# Minibinder edits against a Cellvibrionales SDR oxidoreductase

The target was an NAD(P)-dependent oxidoreductase of the short-chain dehydrogenase/reductase (SDR) family from Cellvibrionales, possibly one domain of a longer protein.

Target sequence: MMKTIDVNLTGAIATSEAAIELFRQQGYGQLVGLSSFAALRGMKGQSAYCASKAGFSKYLESIAIDTINEAITVTDLAPGFIDTELNRAIEKRPFLVSAEKGTKVMVDLIEKKVEFSFVPPWRWWLMAAMVKRFSRKQLSNL

Starting binder, 65 residues: QLYIRVREVVDPKLGIRIKVIQVGPKDEELDELLDRLAELLFRRLRKKKKKGVPIIIKSQVPPPQ

The site on the target comprised a strand (G29 to L34), nearby helices bearing A12, F23 and F56, a loop around E85, and a helix running from A99 to E111. The starting binder paired its third strand with the target's strand and laid its helix along that last helix.

All structures and effects on binding came from computational prediction, not measurement. Each mutant was made from the best design so far, called the baseline, and compared with it. Edited positions are always the binder's.

## The paired strand and neighboring helix

Where G52N and P54T were made, the binder's predicted affinity was essentially preserved. N52 only grazed the target's Y28 and Q30, and T54 traded proline's contact with Q30 for faint touches on Q30, V32 and I110. Neither edit was kept.

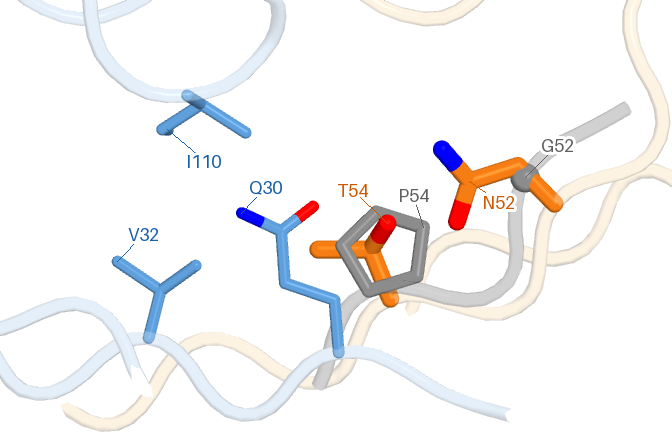
P54T and G52N near target Q30, V32 and I110, with old side chains in gray, new ones in orange and target residues in blue. In every panel, a dashed line is a polar contact in that particular model; some don't hold up in repeat predictions, and the text doesn't count them.

L40F and L41I, when placed in the baseline, shifted predicted binding very unfavorably. The leucines had rested against the target helix, L40 on K104 and V107, and L41 on V107 and I110. The mutant could not be placed on the target with confidence. A bulky ring or a β-branched side chain may have spoiled the fit, but neither edit was tested alone, and both were dropped.

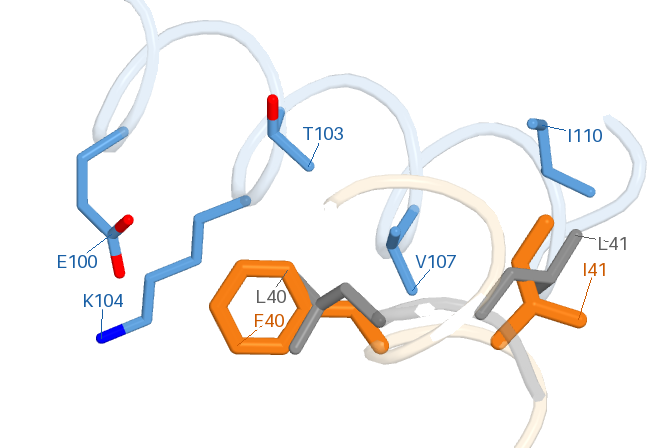
L40F and L41I beside target K104, V107 and I110.

In the E29A/P54T variant, predicted recognition of the target was improved, and it became the baseline. A29 stayed against the target's T84 and E85, giving up a hydrogen bond to the E85 backbone but removing a negative charge beside that glutamate. T54 met the target's F23, hydrogen-bonded to Q26 and paired with the Q30 backbone, using an amide hydrogen that proline lacks.

The pose also shifted, and the binder's strand slid by one residue, so that K58 replaced I57 opposite the target's V32 and L34. P54T had brought no gain alongside G52N, and E29A was never tested alone, so the credit belonged to the pair.

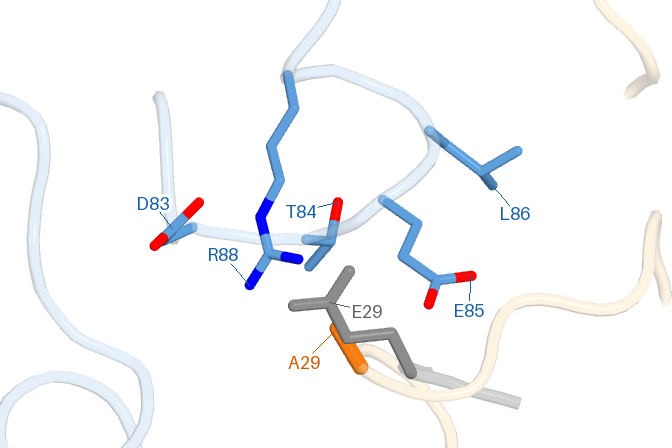
E29A beside the target loop containing T84, E85 and L86.

Where P63E was made, modelled affinity held about level. The proline in the binder's tail had leaned on the target's T4, whereas glutamate only brushed T4 and N8. This peripheral contact seemed to matter little, and the baseline stood.

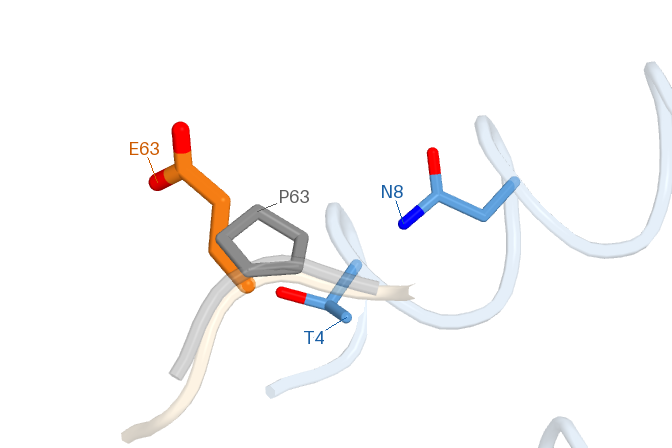
P63E near target T4 and N8.

L40M, placed in the baseline, left predicted binding about where it was and was not adopted. Methionine kept leucine's contacts with the target's K104 and V107 and also reached T103. A flexible hydrophobic chain evidently served about as well here.

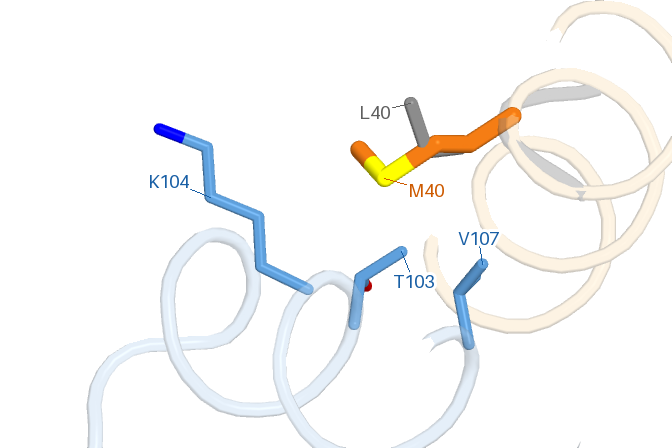
L40M against target T103, K104 and V107.

## The helix's charged end and the middle of the strand

In the R44Y/K58E variant, computed recognition was poorer than in the baseline, which was retained. Y44 still lay against the target's V107 and E111 but lacked arginine's salt bridges to D108 and E111. K58 had reached the target's A12 and T15, hydrogen-bonded to T15, and paired with the V32 and L34 backbone. In the shifted pose, E58 lost all of this and simply rested on L34. Either edit could have caused the decline.

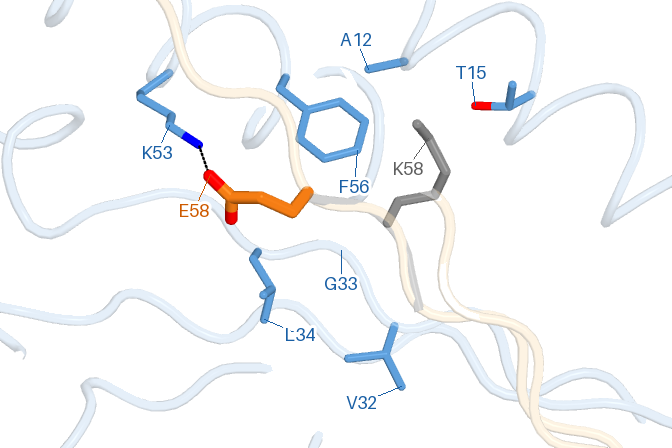
K58E with target A12, T15, V32 and L34.

Where K58I was made, predicted affinity climbed, and the mutant became the baseline. Isoleucine gave up the hydrogen bond to the target's T15 but kept the backbone pairing and the contacts with A12 and T15, while adding S16, L31 and F56. This was the largely nonpolar pocket that the binder's I57 had filled at the start. Isoleucine favors strands and buries no charge, which probably explained its advantage over lysine.

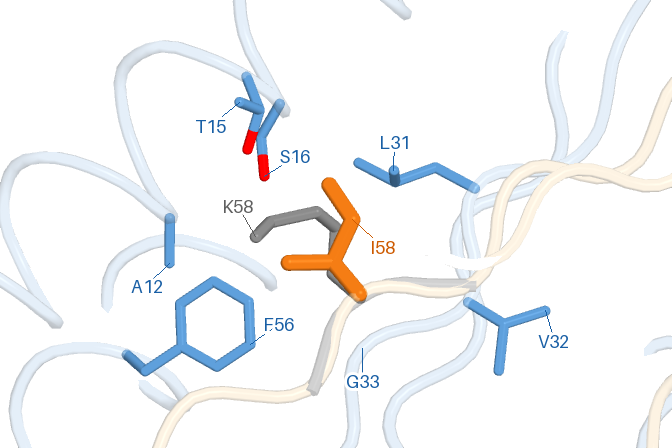
I58 replacing K58 among target A12, T15, S16, L31 and F56.

I58D, introduced into the new baseline, shifted modelled binding unfavorably and was discarded. Aspartate left the pocket, lost the backbone pairing and contacted only the target's L34. The pose moved, and the binder's T54 lost its hold on F23 and Q26. As with E58, the likely reason was the cost of burying a carboxylate.

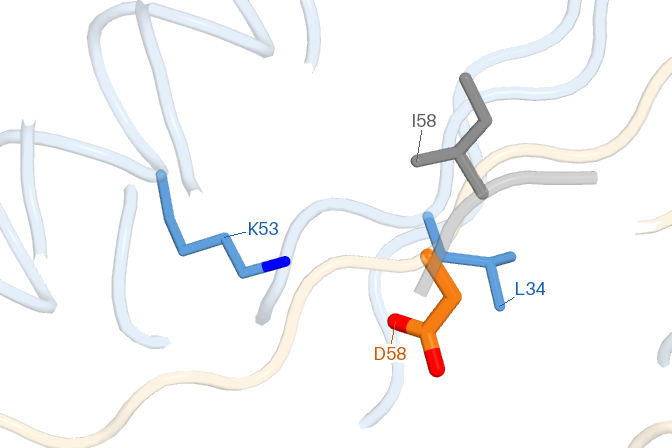
I58D near target L34 and K53, with the old binder laid onto the new pose.

## The helix face and the ends of the strand

In the L30A variant, predicted recognition was about equal to the baseline's. Leucine had hardly reached the target's T84, and alanine made no lasting contact. The binder's D27 and E28 also lost hydrogen bonds to the target loop at no evident cost. L30 stayed.

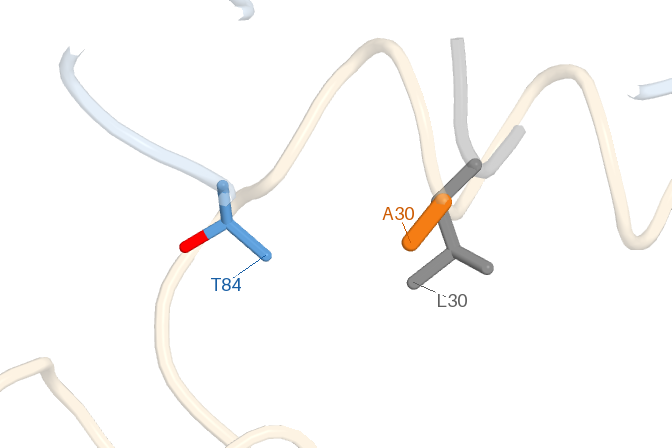
L30A near target T84.

Where L37I was made, computed affinity was preserved. Both isomers sat against the target's T103, M106 and V107, suggesting that this patch accepted either shape. Leucine was retained.

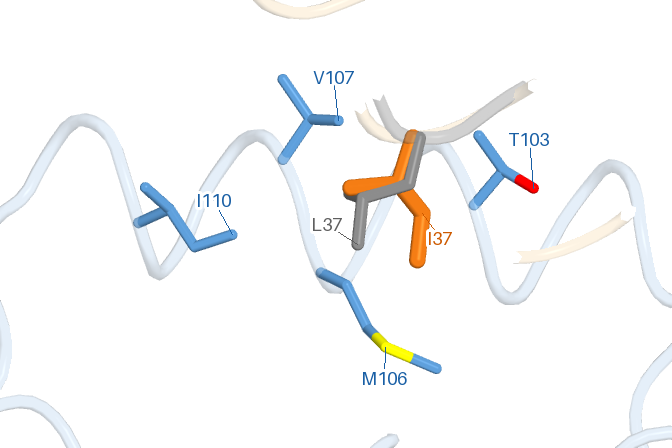
L37I against target T103, M106 and V107.

T54P and P62D together shifted predicted binding unfavorably and were not kept. P54 touched the target's F23, Y28 and G29 and still paired with Q30, but the hydrogen bond to Q26 was gone. P62 had rested on the target's Y49 and S52. D62 kept Y49, reached I5 and hydrogen-bonded to N8 and S52, while the binder's Q60 lost its contact with F56 and its bond to the S52 backbone. The losses may have outweighed the new bonds, though neither edit could be singled out.

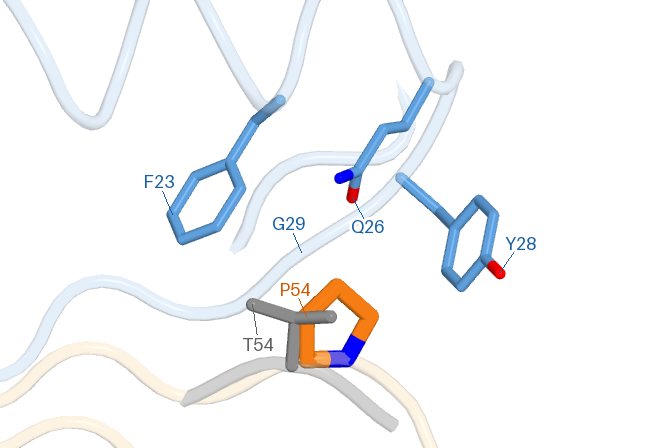
T54P near target F23, Q26, Y28 and G29.

In the E28P/L37I variant, modelled recognition roughly matched the baseline, which stood. Proline removed both a backbone hydrogen bond to the target's E85 and a like charge close to it. I37 again kept leucine's partners.

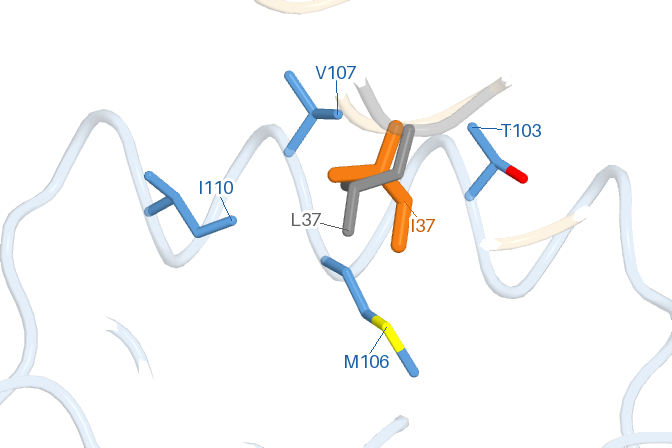
L37I, from the E28P/L37I mutant, beside target T103, M106 and V107.

Where R44Q and I57L were made, predicted affinity hardly changed, and neither was carried forward. Q44 stayed on the target's V107 and replaced the salt bridges with a hydrogen bond to E111. L57 kept V32 and added L34. The salt bridges therefore looked dispensable, unless L57 compensated, which pointed tentatively to K58E as the main problem in the R44Y/K58E mutant.

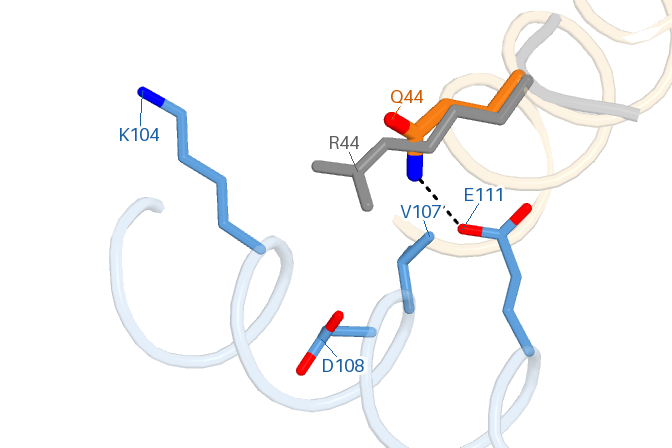
R44Q near target V107, D108 and E111.

G52N and P62L, placed in the baseline, left computed binding about where it was and were set aside. N52 settled against the target's Y28, which glycine had only skimmed. L62 kept Y49 and exchanged S52 for N8. Both flanks of the strand seemed tolerant of these changes.

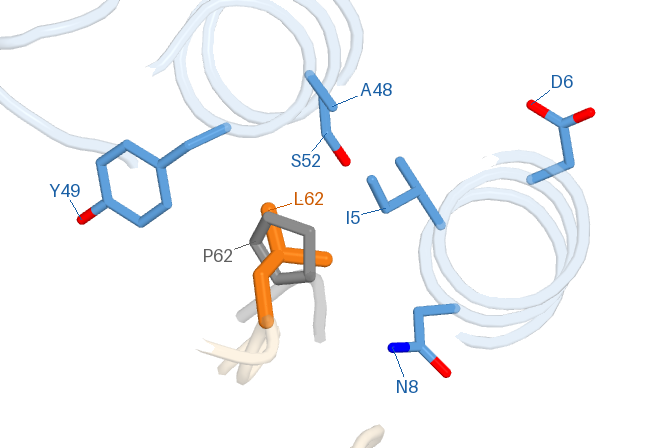
P62L near target N8, Y49 and S52.

In the variant with E28P alone, predicted recognition was on a par with the baseline, so E28 stayed. Proline only grazed the target's E85. Losing the hydrogen bond and relieving the repulsion may have canceled out, or both may have been minor.

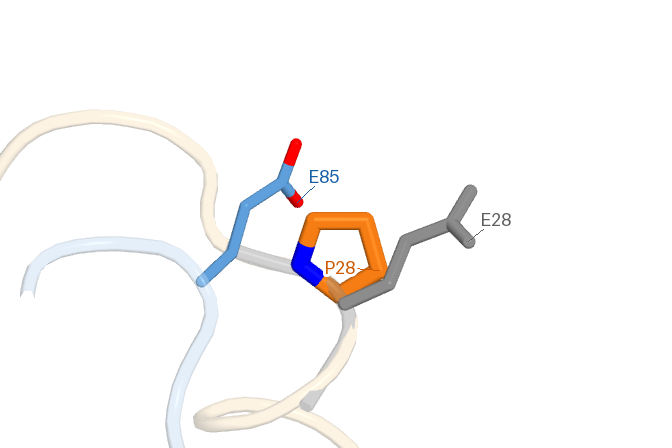
E28P beside target E85.

Where L37I and G52N were combined, modelled affinity was again preserved, and the baseline was unchanged. I37 kept the target's T103, M106 and V107, and N52 leaned on Y28, as in earlier mutants.

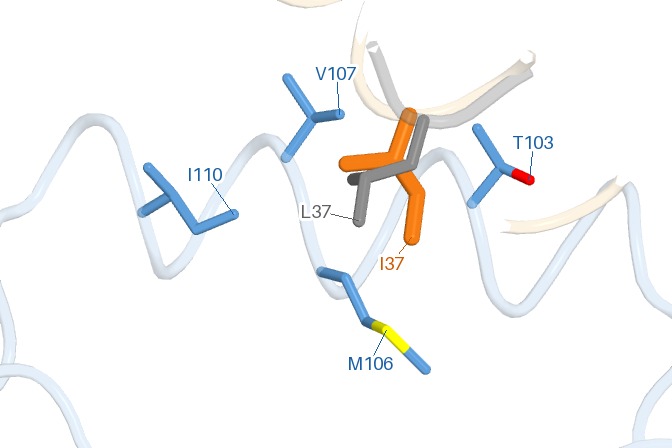
L37I, from the L37I/G52N mutant, with target T103, M106 and V107.

## The resulting interface

The best design carried E29A, P54T and K58I. It was predicted to bind better than the starting binder, with a confidently modelled interface.

Best design: QLYIRVREVVDPKLGIRIKVIQVGPKDEALDELLDRLAELLFRRLRKKKKKGVTIIIISQVPPPQ

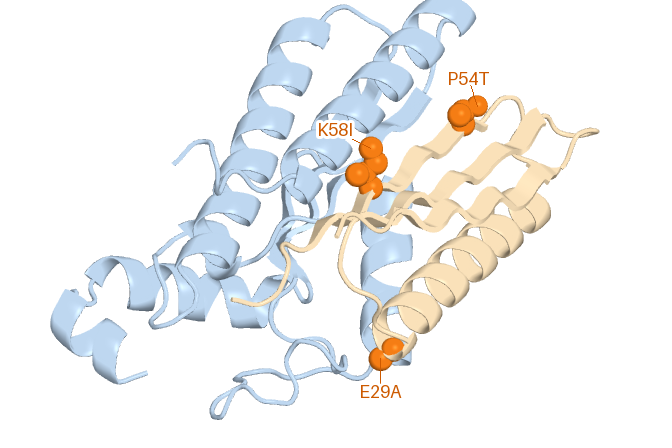
The whole complex, with the target in pale blue, the binder in pale orange and side chains that differ from the start as orange spheres.

## What the target wants from a binder

The predictions favored a binder strand paired with the target's Q30, V32 and L34, with hydrophobic side chains facing the adjacent helices. The clearest preference was for isoleucine at binder position 58, in the pocket formed by the target's A12, T15, S16, L31 and F56. Binder I56 covered the target's A19 and F23. T54, bonded to the target's Q26, was favored jointly with a small, neutral A29 by the E85 loop.

On the binder helix, aliphatic side chains at 33, 37, 40 and 41 covered the target's A99 to I110 stretch, with isoleucine tolerated at 37 and methionine at 40. Arginine at 44 complemented the target's acidic D108 and E111, although glutamine sufficed alongside I57L. Substitutions at binder positions 28, 30, 52 and 63 made little difference.

The predictions argued most strongly against combining L40F with L41I. They also disfavored an acidic residue at 58 and the pairing of T54P with P62D.